Scientist: The target is a gamma-glutamylcyclotransferase from Effusibacillus, possibly just one domain. Its site combines loops, strands and helices, with acidic and aromatic side chains.

Target sequence: MNSVFVYGTLRPGQRYHKLIEAYVKHSVSATLSGRLYHLPEGYPALVLASDQSHGKRNGPVRGELLYFSEIAQVLPILDELEDYYSPNDPRNLYERVNVSVVTVRGHSASCMVYLFTPDKLPELERRAVHIPNGDWVQWITANSRLIDP

Starting nanobody: QVKLEESGGGLVQAGGSLRLSCAASERIGSKSIMAWFRQAPGAEREFVAVIQWILGSTYYADSVKGRFTISRDNAKVTVYLQMNNLKREDTAVYFCAVIRNGFISRDPDDYAYWGQGTQVTVSS

Colleague: Every structure and outcome here is a model's prediction, not a measurement. Numbering runs sequentially along each chain, without an antibody scheme. Initially, the binder's CDR1 meets target residues E80 to D83, CDR2 lies by R15, Y16 and P40 to Y43, and CDR3 reaches L39, L93 and R127.

Scientist: All substitutions are in the binder. Does G29→D + I33→L + L55→K retain less affinity than the start?

Colleague: Yes, less is predicted, and the mutant has no reliable pose. In CDR2, L55 rested against the target's R15, Y16, G42 and Y43. Lysine might repel R15, as D29 might repel D83, but the effects can't be separated.

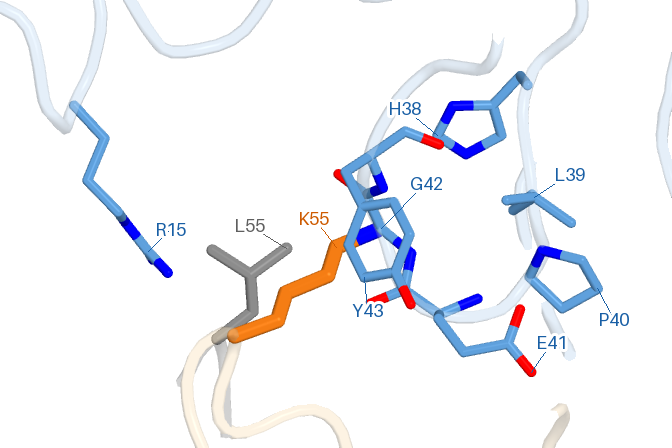
L55→K on the earlier pose, near target R15 and Y43, with old side chains gray, new ones orange and target residues blue. Only one of the repeated predictions is pictured each time, with dashes for its possible hydrogen bonds; the discussion ignores those that don't recur across predictions.

Scientist: Claim: R27→I + S30→P + F103→V binds better than the running best. Agree?

Colleague: No, it's predicted to bind worse, with its placement uncertain. Isoleucine can't form R27's salt bridge to target E80, and proline lacks S30's hydrogen-bond donors. Valine also shrinks F103, which nestled among target residues including L39, L93 and F116.

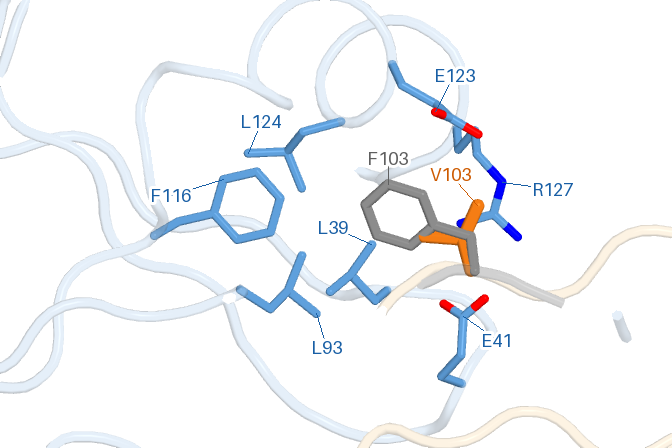
F103→V on the earlier pose, near target L39, L93 and F116.

Scientist: How would you classify the effect of G29→D + G102→L?

Colleague: Predicted binding decreases. Both glycines only grazed the target, G29 at D83 and G102 at Y43 and L93. Charge repulsion or crowding could be responsible, though there's no trustworthy pose to check.

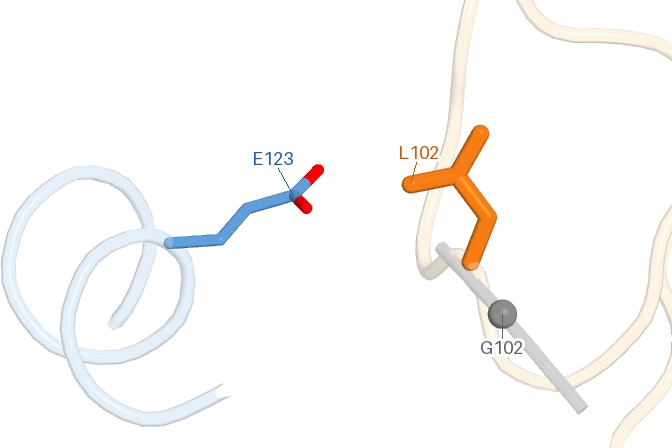
G102→L on the earlier pose, near target E123.

Scientist: Does R27→N + N101→D + F103→H match, exceed or fall short of the running best?

Colleague: It's predicted to fall short, without a settled pose. Losing R27's positive charge and adding D101's negative one may suit this acidic site poorly, and histidine makes the contact at 103 more polar.

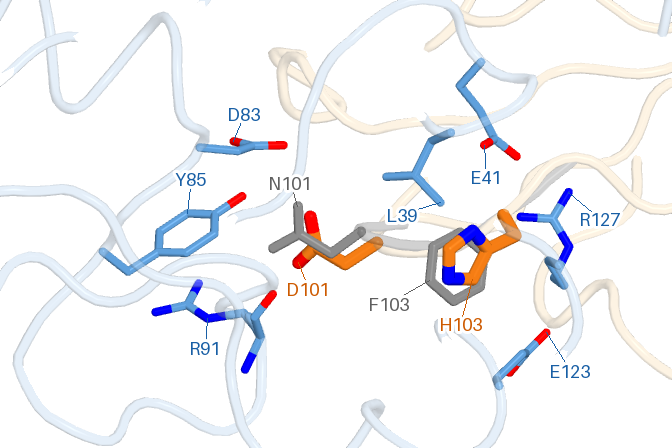
F103→H + N101→D on the earlier pose, near target L39, E41 and R91.

Scientist: Does I33→H + I54→L lose affinity?

Colleague: No, it's predicted to gain, and becomes the running best. H33 packs against target E41, which isoleucine only brushed. L54 keeps the backbone hydrogen bond to Y16 and adds packing with Y16, Y43 and L81, perhaps because leucine branches farther out. Either could outweigh binder S57's lost bond to E41.

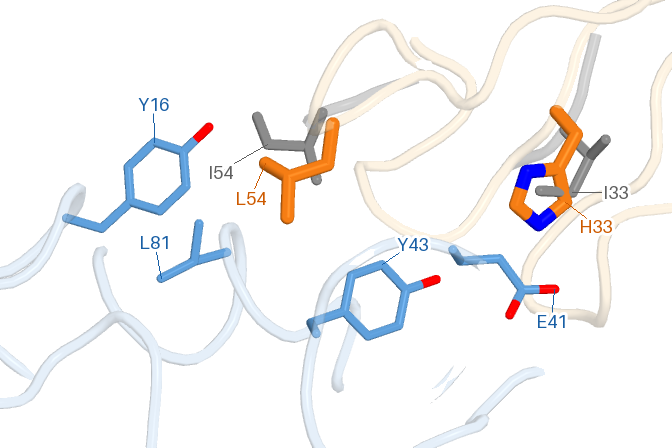
I54→L + I33→H beside target Y16, E41, Y43 and L81.

Scientist: Suppose I call L54→I + L55→G a better binder?

Colleague: I'd disagree: it's computed to be far worse, with no dependable pose. It reverses the change at 54 and removes the side chain at 55, probably stripping hydrophobic cover from the target's Y16 and Y43.

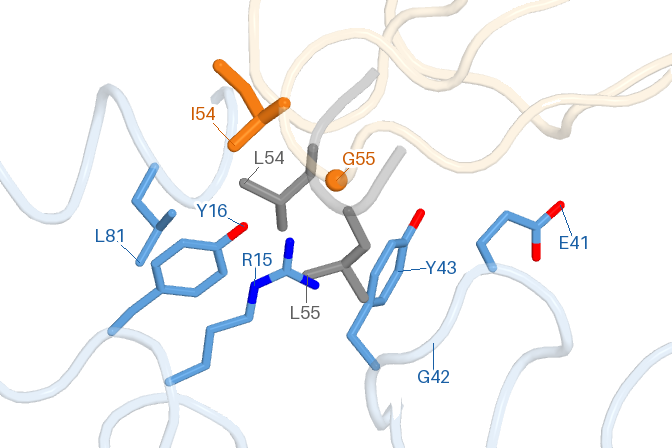
L55→G + L54→I beside target R15, Y16 and Y43.

Scientist: With R100→H + G102→P in CDR3, is binding increased, decreased or unchanged?

Colleague: Greatly increased in the prediction, so both carry forward. R100 merely skimmed target Y85, whereas H100 packs against Y85 and L93. P102 contacts Y43, L93, F116 and K120, its backbone hydrogen-bonding to Y43. Binder N101 gains a bond to E123, although S30 and Y59 each lose one. Proline may stiffen the loop while filling a hydrophobic hollow, but the credit belongs to the pair.

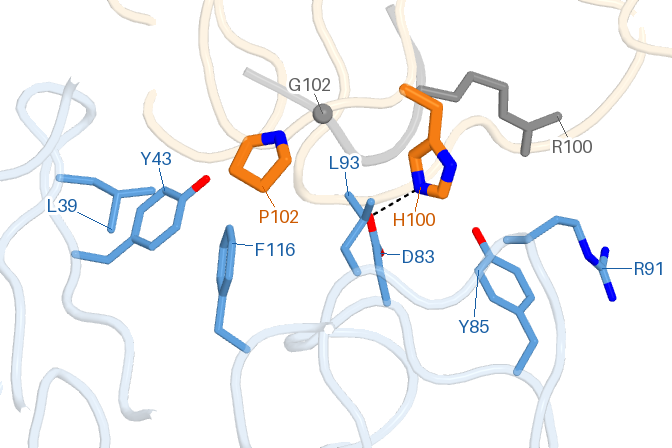
G102→P + R100→H beside target Y43, Y85, L93 and F116.

Scientist: Where does I104→V + A112→D stand against the running best?

Colleague: About level in predicted binding, so neither is kept. V104 preserves the packing against target E41 and the bonds to E41 and R127, which use the binder's backbone and so plausibly tolerate a smaller side chain. Position 112 stays off the interface.

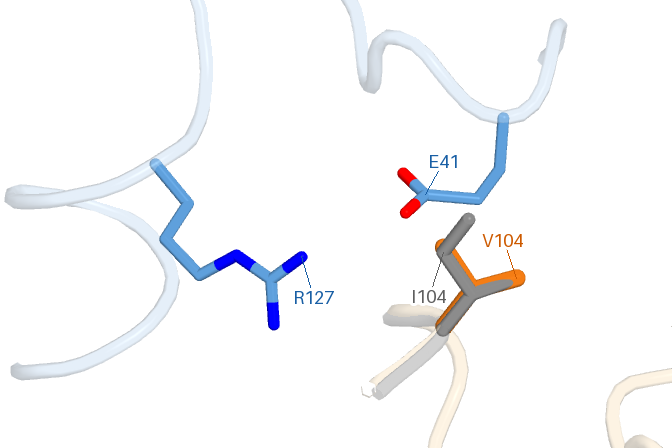
I104→V beside target E41 and R127.

Scientist: Does G29→P + L55→Y retain less affinity?

Colleague: Yes, far less is predicted. P29, like glycine, hardly meets the target. Y55 packs against Y16 and Y43 and forms a backbone bond to R15, but gives up packing with R15 and G42. In CDR3, H100 loses target L93 and N101 loses its bond to E123, so bulk or stiffness may shift the whole fit.

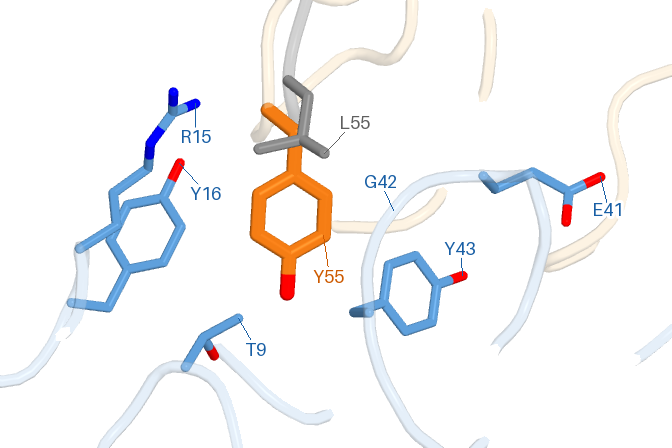
L55→Y beside target R15, Y16, G42 and Y43.

Scientist: Agree or disagree: S30→D + L54→A + I104→T binds better?

Colleague: Disagree; it's modelled as far worse, and can't be placed reliably. S30 hydrogen-bonded to the backbone of target E80, where aspartate would meet acidic neighbors. Alanine probably can't reproduce L54's packing with Y16 and Y43, and threonine makes 104 more polar.

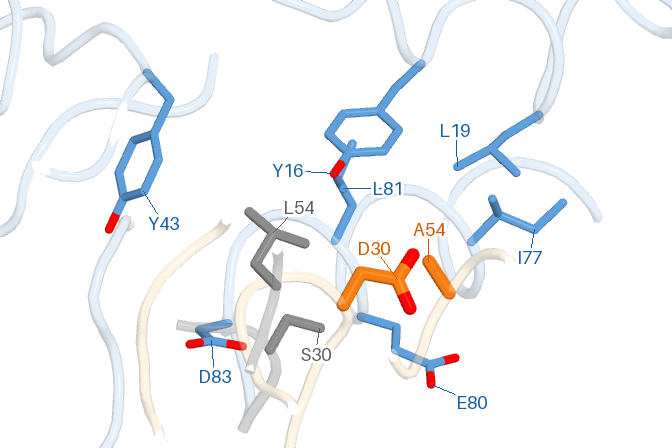
S30→D + L54→A beside target Y16, Y43, E80 and D83.

Scientist: What effect does R27→H + F103→L + I104→M have?

Colleague: A large predicted decrease, with no clear pose. Mostly neutral histidine is a doubtful partner for target E80. F103 now lies among L39, E41, E123, L124, R127 and A128, a space leucine may underfill, while methionine adds flexibility next door.

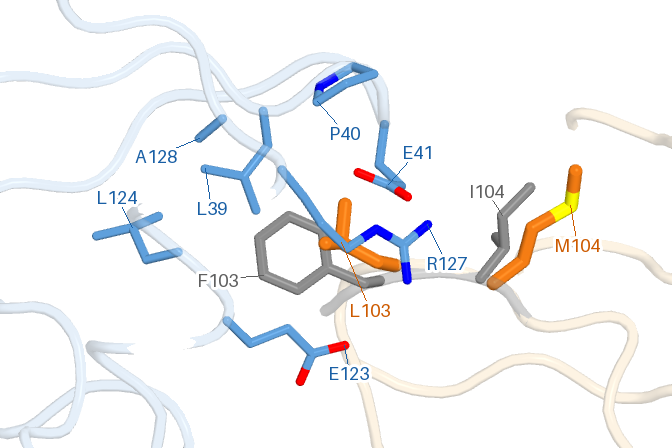
F103→L + I104→M on the earlier pose, near target L39, E41 and R127.

Scientist: Does L55→E + F103→S hold, beat or trail the running best?

Colleague: It trails far behind in the prediction, its pose unresolved. Glutamate could in principle pair with target R15, but both substitutions trade hydrophobic packing for polar groups, which are costly to bury.

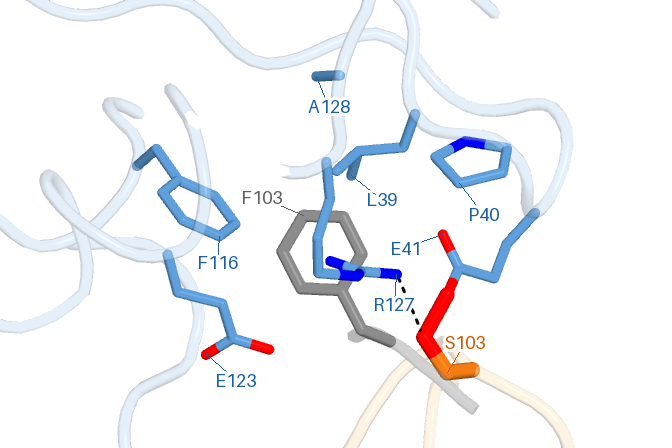
F103→S beside target L39, E41 and R127.

Scientist: Is affinity lower with S57→N + I99→L + A112→D?

Colleague: No, it's predicted to be higher, and all three carry forward. None contacts the target steadily, before or after. Binder Y59 gains packing with target P149, perhaps indirectly, but the contacts don't really explain the result.

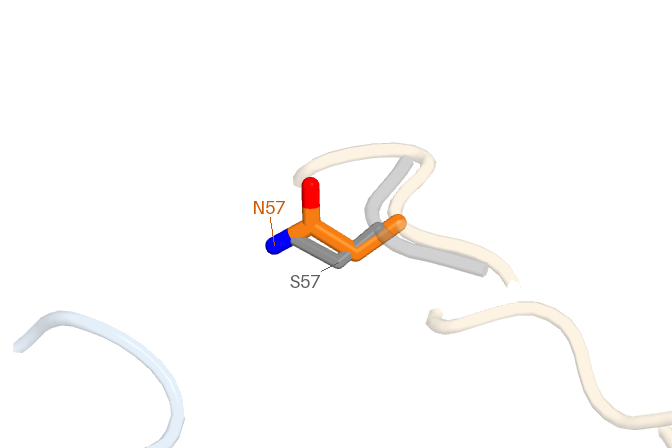
S57→N, with no target residue close enough to draw.

Scientist: Would you agree that H100→Y + F103→Y binds better?

Colleague: No, it's expected to bind far worse, and no convincing pose emerges. H100 fitted among target D83, Y85, R91 and L93, hydrogen-bonding to R91's backbone. Tyrosine may be too large there, or its hydroxyl unwelcome at 103.

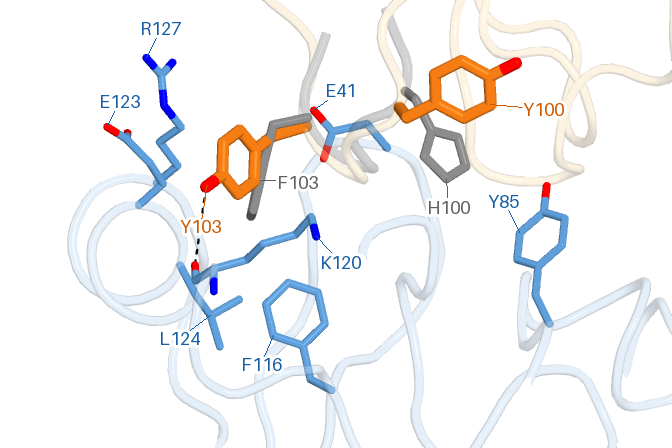
F103→Y + H100→Y beside target Y85, E123 and R127.

Scientist: How do you classify R27→K + Y59→F?

Colleague: Predicted binding is essentially unchanged, so the running best stays. K27 keeps the salt bridge to target E80, though not arginine's packing, and F59 still meets P149. A positive charge and an aromatic ring seem sufficient, respectively.

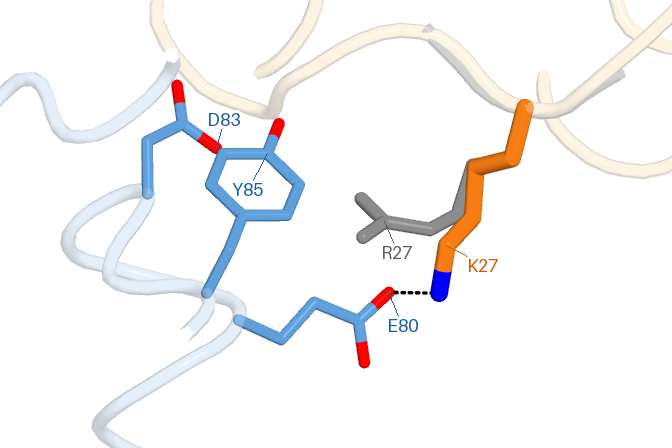
R27→K beside target E80, D83 and Y85.

Scientist: Does L55→A + F103→L retain, exceed or fall short of that binding?

Colleague: It's predicted to fall far short. A55 forms a backbone bond to target R15 but loses the packing with R15 and Y16. L103 keeps L39, E123 and R127 while losing E41, L124 and A128. Binder K31, H100 and P102 also shed contacts, suggesting that smaller side chains loosen the wider interface.

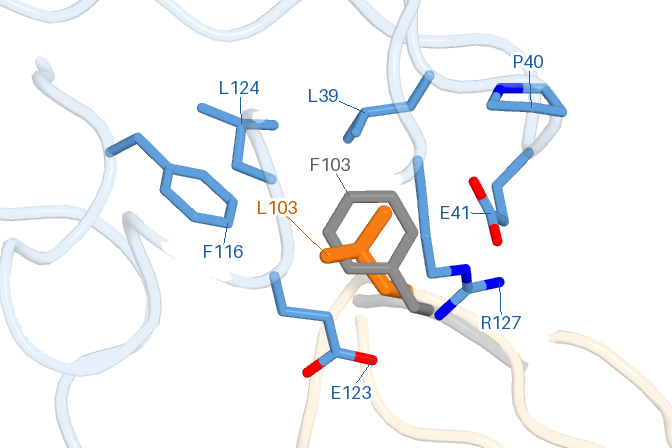
F103→L beside target L39, E41, L124 and R127.

Scientist: Does S30→E + F103→Y give up affinity?

Colleague: Yes, a great deal by prediction, and its position is uncertain. Glutamate puts a long acid where serine bonded near target E80 and D83. Tyrosine may again crowd the space around 103, but it isn't tested alone.

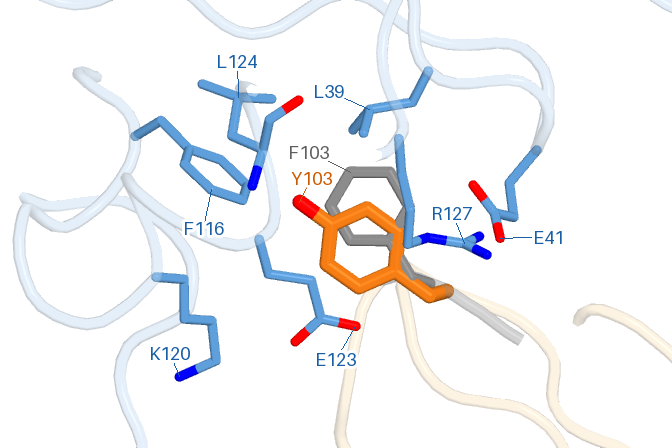
F103→Y beside target L39, E123 and L124.

Scientist: Claim: S30→R + F103→V is a better binder.

Colleague: Disagree; it's computed to be far worse, with no credible pose. Arginine complements the target's acids but may not fit where serine did. Valine's loss of the aromatic ring could also account for the drop.

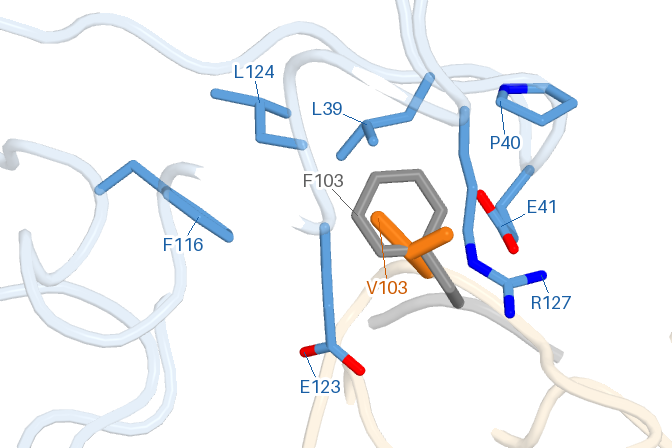
F103→V beside target L39, E41 and R127.

Scientist: Which design is best overall?

Colleague: The one carrying I33→H + I54→L + S57→N + I99→L + R100→H + G102→P + A112→D. Its predicted binding is far better than the start's, and its interface is modelled with confidence.

Final sequence: QVKLEESGGGLVQAGGSLRLSCAASERIGSKSHMAWFRQAPGAEREFVAVIQWLLGNTYYADSVKGRFTISRDNAKVTVYLQMNNLKREDTAVYFCAVLHNPFISRDPDDYDYWGQGTQVTVSS

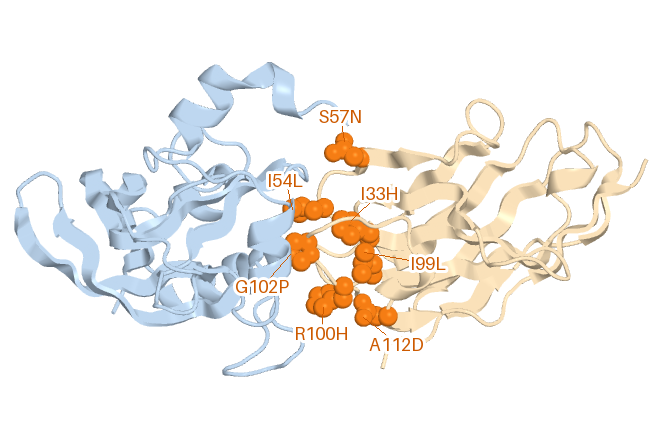
The final complex, target pale blue and binder pale orange, with side chains that differ from the start as orange spheres.

Scientist: What does this target want from a binder?

Colleague: In CDR1, the predictions favor arginine or lysine at 27 for target E80, a small hydrogen-bonding serine at 30, and K31 paired with E82. In CDR2, they favor leucines at 54 and 55 around target Y16, with an aromatic at 59 by P149. In CDR3, they favor H100 against target Y85 and L93, N101 bonded to E123, compact P102 against Y43 and F116, and F103 between L39 and the helix bearing R127. Isoleucine or valine serves at 104, whose backbone bonds to E41 and R127.

They argue against replacing S30, L55 or F103, and against adding acids near the target's E80 to D83. Those substitutions always come with others, though, so each one's individual cost remains an inference.